Target, an RNA-binding protein from Candidatus Cloacimonadota: MSSFVKISSIIENLIQNLSEKGFSREIKTAFLWRRIVGDILDNKTRILKLDNDVLYILVENNIWLQELVLKKTEILDRLNSQLDPPYQIKNIIFSLSSKKITA

Starting design, an 87-residue minibinder: SEEDRREAQALLIMLIILLDLLERNEDGEEEVDEEDVLEAVLDDFDELQEEAKEAGEPGFLGDWTREDVVRAFRKVVEEVEEEEENQ

Here is the predicted structure of the unmutated complex.
């Protein structure tokens, strides 16, 4: 028998667990991405991973990829302005993926 | 530890998926069937793994499987239910 849950409660639990494990930068980056790139570009991208201080982003097609590449320095500066110095992101790598599909 | 890091990566993927779901629903206080949430998480997990392979970027793709995601999700829901019982 399935139960009912609030998505906000699951998110709060995830945030608490990740923060206790030392992944606060990853949490902040997940929240900041949409705010910095805006809803349109957020819907055309997906965070793949944050590895060795490099943020990997999947992008739906070449049109949005070209726009993001042109804005890369601005996006990186805005992300890093919200992150503490030892946790800053060194680079963003954009890669094409044919399937950013809204569920 | 390495196991803790791998668990945290699964939780981070789940957080990203749920934040996207919350944006589309606009009401995180609405109660939803947990099995529907799990289905959405698994669908997006499958898609992310295929997209990462197509992009040539092995992100969270290590040895993680759908079963690992299910296990992590069930643990999170169990913890939420325990917190509700204590309130």

The binder's first helix lies along a hydrophobic helical face formed by target Ile7, Ile11, Leu14, Leu18, Ile27 and Phe31. The following loop meets the target's N-terminal segment, the second helix covers target strand residues Arg46 and Leu48, and the third reaches target Ile10 and Asn13. All structures and effects on binding are computational judgements from a predicted interface, not measurements.

The first mutant, L11H+D44E, changes a leucine against target Leu14 and Leu18 and an aspartate paired with target Arg46. It appears to compromise predicted binding severely. No reliable pose emerges, so the mutations cannot be assessed separately.

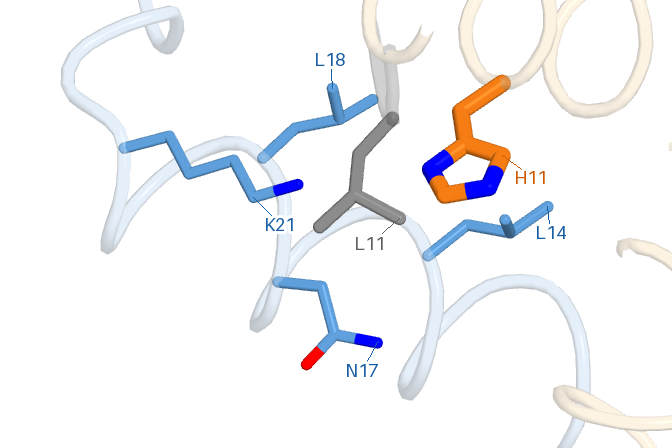
L11H, with the old side chain gray, the new one orange and target Leu14, Asn17, Leu18 and Lys21 blue. These views use one predicted model apiece and draw its polar contacts as dashes; the text follows the consensus of the predictions, so the two can differ.

In E7K+E35V, Glu7 had paired with target Lys21, while Glu35 had no steady partner. The variant probably binds far worse, by prediction. Its placement is uncertain, though repulsion between the lysines is plausible.

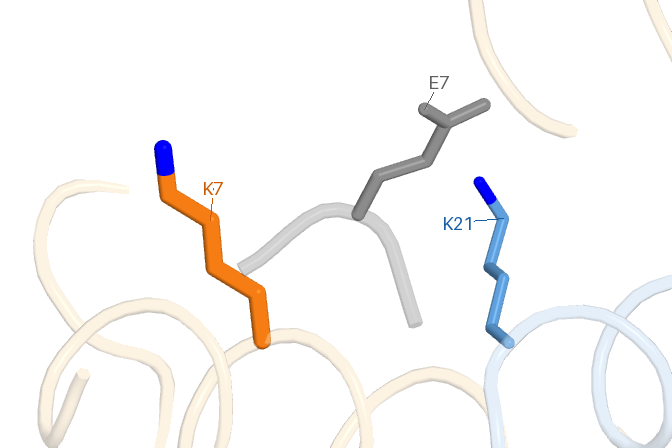
E7K, laid onto the earlier pose, with target Lys21.

L12N+E51R replaces a leucine touching target Leu18 and Glu26 and a glutamate paired with target Arg46. It makes predicted binding much weaker, with no dependable pose. Lost hydrophobic surface and charge reversal could both contribute.

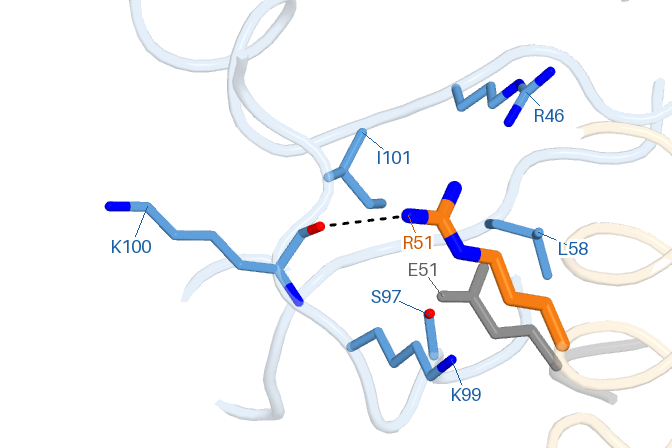
E51R with target Arg46, Leu58 and Lys99.

D20R+D33P+F60Y alters Asp20 near target Asp42, Asp33 grazing the target's N-terminus, and Phe60 on target Leu48 and Lys49. The computed verdict is beneficial, and this becomes the running best. Arg20 rests on target Arg46 despite their like charges, Pro33 meets target Phe4, and Tyr60 hydrogen-bonds to the target Leu50 backbone. Relieving repulsion between the aspartates may help, but no mutation is isolated.

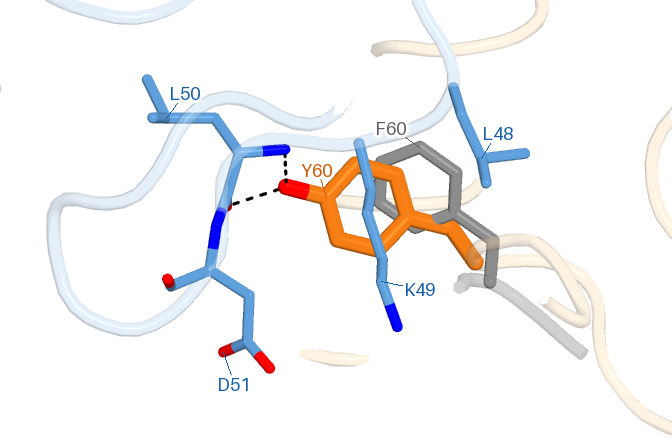
F60Y with target Leu48, Lys49 and Leu50.

L18K+E30I+A55T changes a leucine against target Ile7, Ile10 and Ile11, plus two marginal residues. It appears to compromise modelled binding greatly. Lys18 instead bonds to the backbone of target Asp42 and Thr45, suggesting that the isoleucine patch rejects a charge and the binder shifts.

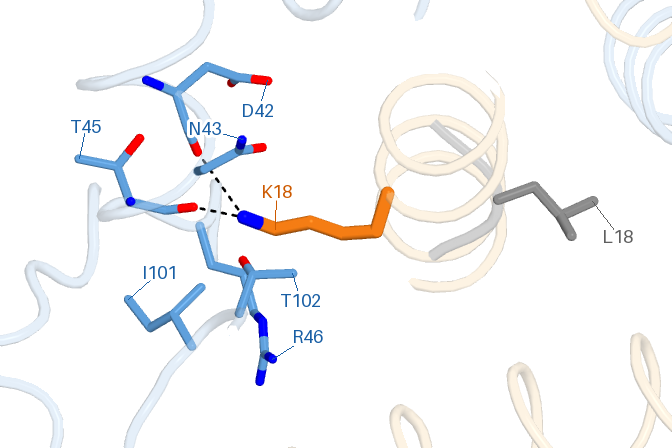
L18K, with the old binder laid onto the new pose, near target Asp42, Thr45 and Arg46.

A8T+M14E+E51F replaces residues contacting target Phe23, Leu14 and Arg46, respectively. The variant is expected to bind far worse. Thr8 leaves its partner, Glu14 sets a charge against target Leu14, and Phe51 trades a salt bridge for contact with target Leu58; any of these could be costly.

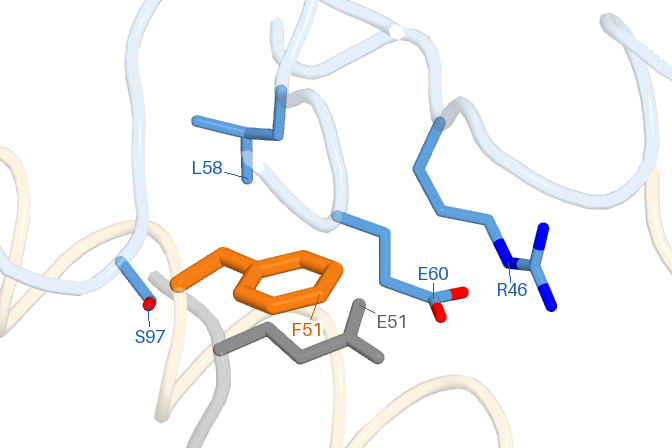
E51F with target Arg46, Leu58 and Ser97.

L12R+I16T changes first-helix residues touching target Leu18 and Glu26, and target Ile47, respectively. Predicted binding becomes much weaker. The binder cannot be placed reliably, perhaps because this face needs nonpolar side chains.

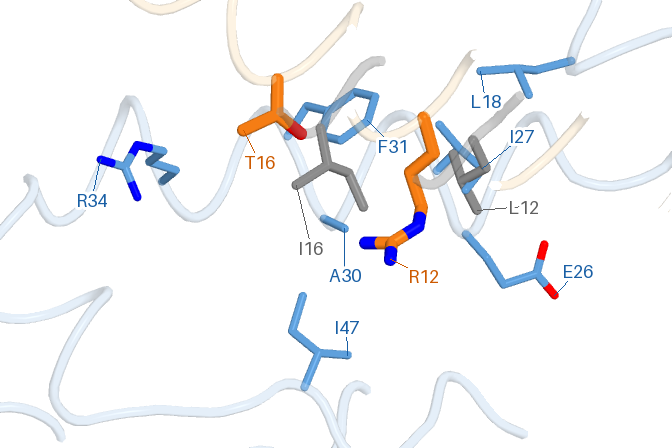
L12R+I16T with target Leu18, Glu26 and Ile47.

E29D+D44F+E57P alters Glu29, bonded to target Lys6 and Ser8, Asp44, paired with target Arg46, and Glu57, on target Leu48. The computed verdict is detrimental. Asp29 and Phe44 keep their neighbours but form no salt bridges, and binder Gly28 loses its backbone hydrogen bonds. These losses may outweigh new bonds from Arg20 to target Asp42 and Thr45.

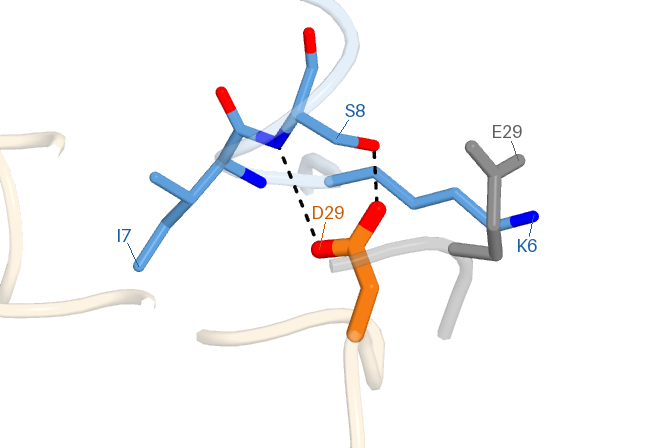
E29D with target Lys6, Ile7 and Ser8.

A8L+L15V+E83Y changes Ala8 on target Phe23, Leu15 on target Ile11 and Ile27, and peripheral Glu83. It appears to impair predicted binding severely. Without a trustworthy pose, crowding at position 8 and underfilling at 15 remain conjectures.

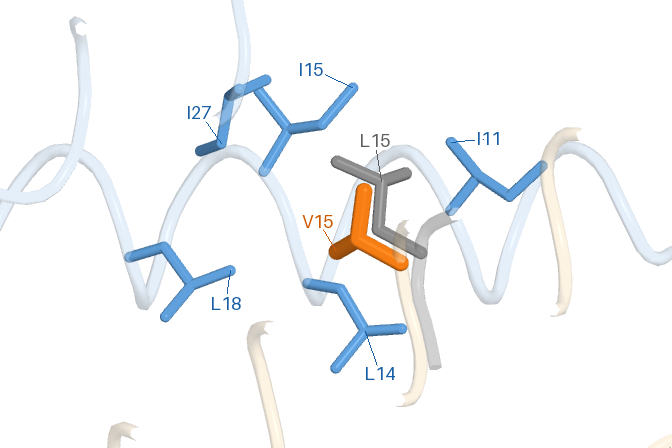
L15V with target Ile11, Leu14 and Ile27.

L11F+R20Y+V77F puts aromatic rings where the binder touched target Leu14 and Leu18, Arg46, and Val5, respectively. The variant is predicted to bind far worse. No clear pose results, and excess bulk is one possible cause.

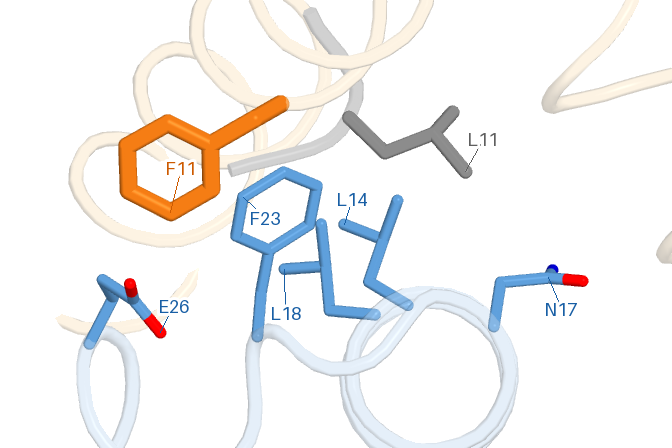
L11F with target Leu14, Leu18 and Phe23.

G28A+E47R+E81R replaces a loop glycine bonded to target Ile7 and Ser8, and glutamates grazing target Arg46 and Ser3. It leaves predicted binding about the same and is not retained. Ala28 loses the glycine's bonds, while Arg81 bonds to target Ser3 and Phe4, possibly compensating.

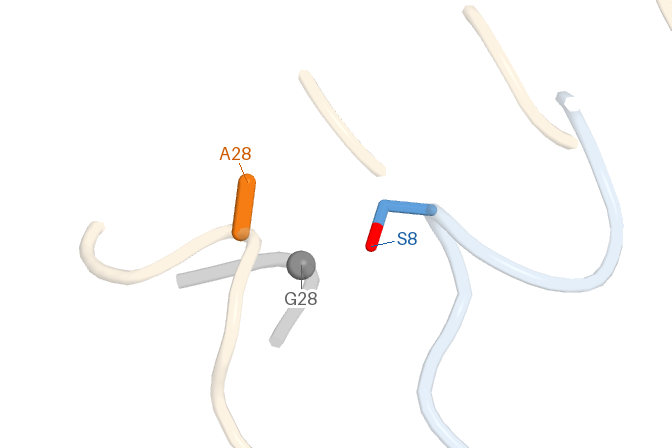
G28A with target Ser8.

R5Y+R20Y+E30L changes Arg20 on target Arg46, along with Arg5 skimming target Phe23 and Glu30 skimming target Val5 and Lys6. The computed verdict is strongly detrimental, and the pose is unresolved. Both R20Y mutants fare badly, which casts suspicion on that tyrosine without isolating it.

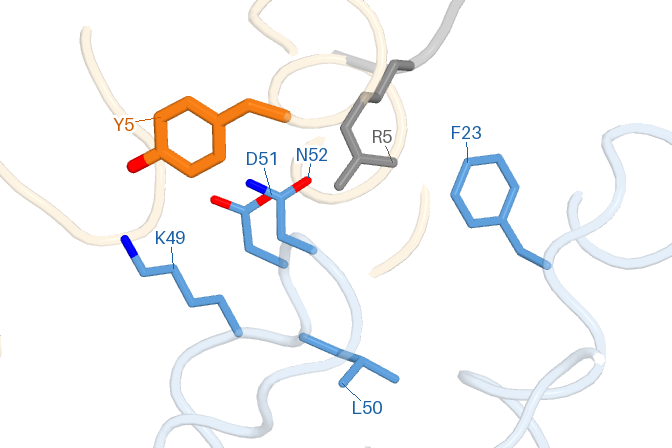
R5Y, laid onto the earlier pose, with target Phe23, Lys49 and Leu50.

R20K+P58T exchanges the same arginine and a loop proline at the edge of target Leu48 and Lys49. It appears neutral for predicted binding, and the running best stands. Lys20 forms a salt bridge with target Asp42, while Thr58 has no steady contact. Either positive residue seems acceptable at position 20.

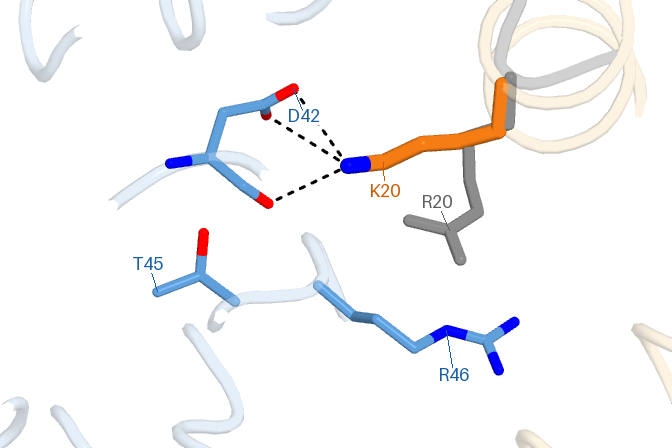
R20K with target Asp42, Thr45 and Arg46.

L11E+L15M+F73Q alters Leu11 on target Leu14 and Leu18, Leu15 on target Ile11 and Ile27, and Phe73 on target Ile10. The variant is predicted to bind better and becomes the running best. Glu11 keeps both leucine contacts, adding a hydrogen bond to target Asn17 and a salt bridge to target Lys21. Met15 touches target Leu14 and Ile27, while Gln73 disengages. Glutamate may suit the rim of the hydrophobic face, packing with its stem while its tip finds polar partners.

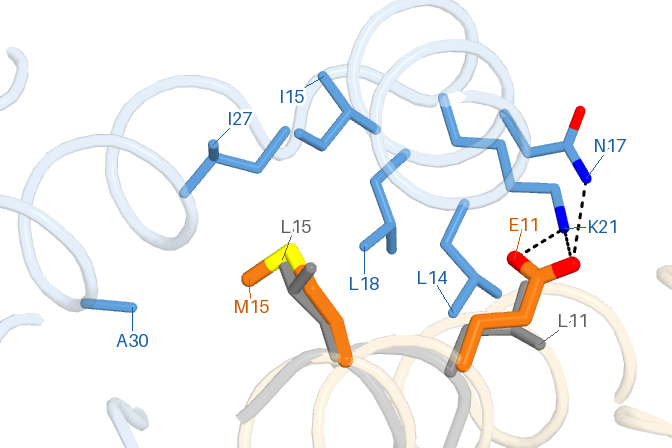
L11E+L15M with target Leu14, Asn17, Leu18, Lys21 and Ile27.

L19F+E54Q+E84D changes Leu19 on target Ile11 and Phe31, Glu54 bonded to target Ser98 and Lys99, and Glu84 grazing target Ser9. It makes modelled binding weaker. Phe19 keeps the same partners, whereas Gln54 loses target Lys99. That loss or the larger ring may be responsible.

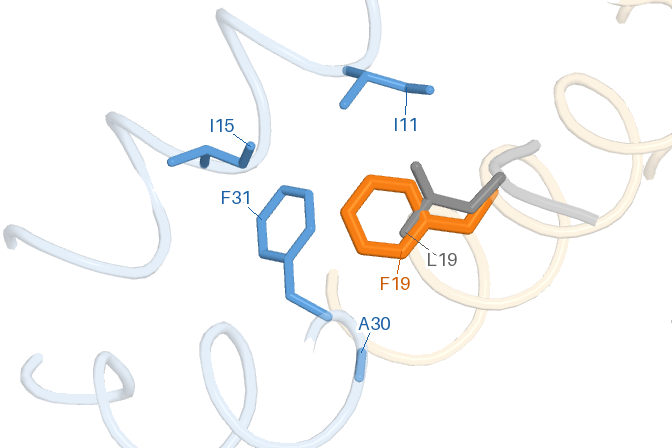
L19F with target Ile11, Ala30 and Phe31.

M15V+E84Y replaces the methionine on target Leu14 and Ile27 and the glutamate near target Ser9. The predicted effect is strongly detrimental. Tyr84 gains a hydrogen bond to that serine, but Val15 no longer reaches target Ile27. Together with the earlier Val15 mutant, this suggests valine is too short here.

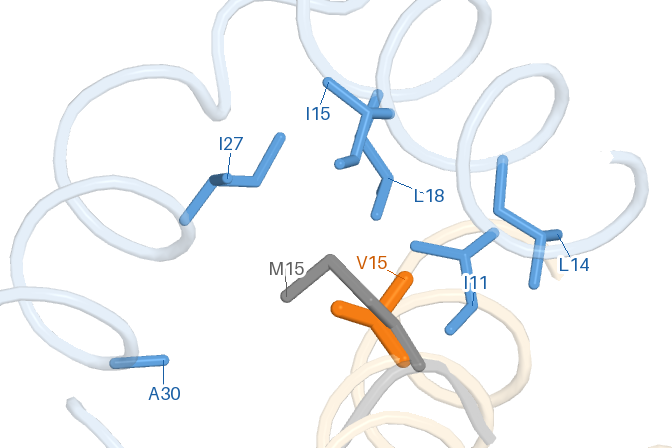
M15V with target Leu14, Leu18 and Ile27.

E31A+E51L removes a loop glutamate against target Lys6 and a second-helix glutamate now against target Ser97. It appears to boost predicted binding and becomes the running best. Ala31 makes little contact, while Leu51 lies against target Ser97, Lys99 and Ile101. Binder Arg20 and Arg24 also gain target Thr102 and Ala103, respectively, so leucine may help settle the target's tail onto the binder.

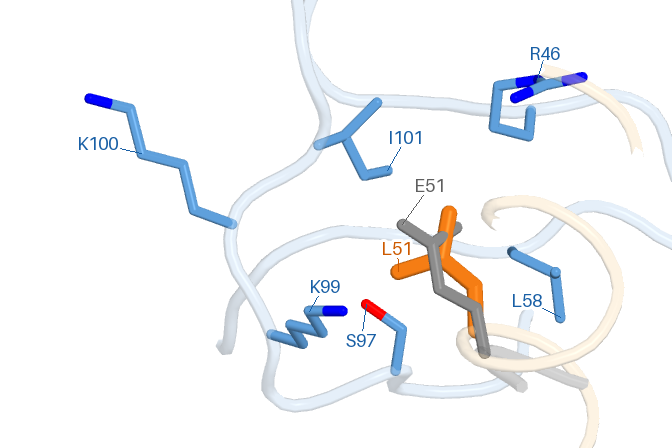
E51L with target Ser97, Lys99 and Ile101.

V32I+L48E changes a valine whose backbone pairs with target Val5 and a leucine resting on target Arg46. The variant is expected to bind far worse. Ile32 keeps the backbone bond, and Glu48 forms a salt bridge with target Arg46, but binder Tyr60 loses its hold on target Leu48. Glu48 also touches that leucine, where burying a charge may cost more than the bridge returns.

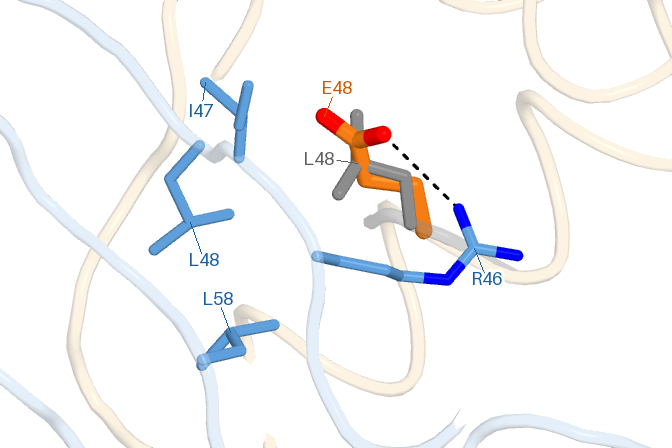
L48E with target Arg46, Leu48 and Leu58.

R20L+L51I replaces Arg20, touching target Arg46 and Thr102, and Leu51, against the target's tail. It makes computed binding much weaker. Leu20 scarcely reaches the target, and Ile51 contacts target Leu58 and Ser97 but not Lys99 or Ile101. Both mutations plausibly loosen the tail.

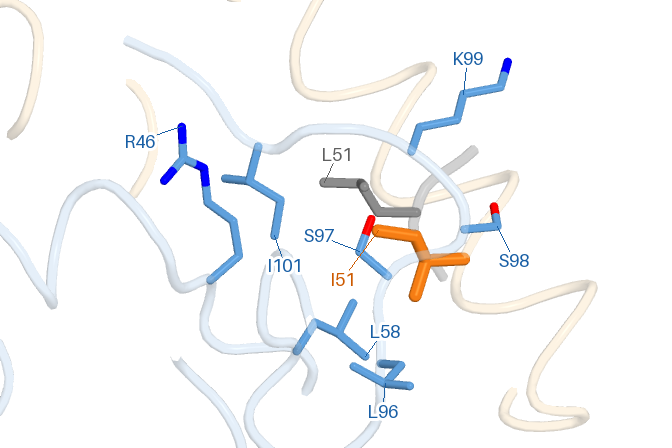
L51I with target Leu58, Ser97, Lys99 and Ile101.

The overall best, D20R+D33P+F60Y+L11E+L15M+F73Q+E31A+E51L, has a confidently modelled interface and is predicted to bind far better than the start: SEEDRREAQAELIMMIILLRLLERNEDGEEAVPEEDVLEAVLDDFDELQELAKEAGEPGYLGDWTREDVVRAQRKVVEEVEEEEENQ

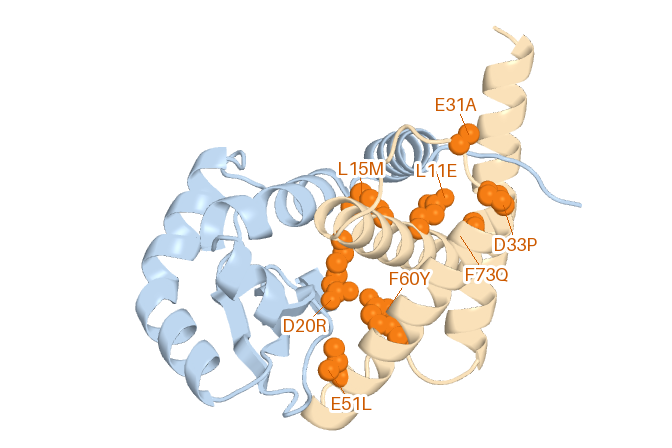
The final complex, with the target pale blue, the binder pale orange and side chains differing from the start as orange spheres.

The predictions favor a nonpolar first-helix face at binder positions 12, 14, 15, 16, 18 and 19, with leucine or methionine at 15 and small Ala8 against target Phe23. Around it they favor acidic Glu11, Glu23, Glu29 and Asp44 opposite target Lys21, Arg34, Lys6 and Arg46, and a positive residue at 20. Binder Leu48 and Tyr60 cover the target strand, Leu51 meets its tail, and the Gly28 and Val32 backbones engage its N-terminal segment. They disfavor the charges tried at 12, 14, 18 and 48, valine at 15, histidine or phenylalanine at 11, tyrosine or leucine at 20, and arginine, phenylalanine or isoleucine at 51. Because every mutant combines mutations, each preference remains an inference.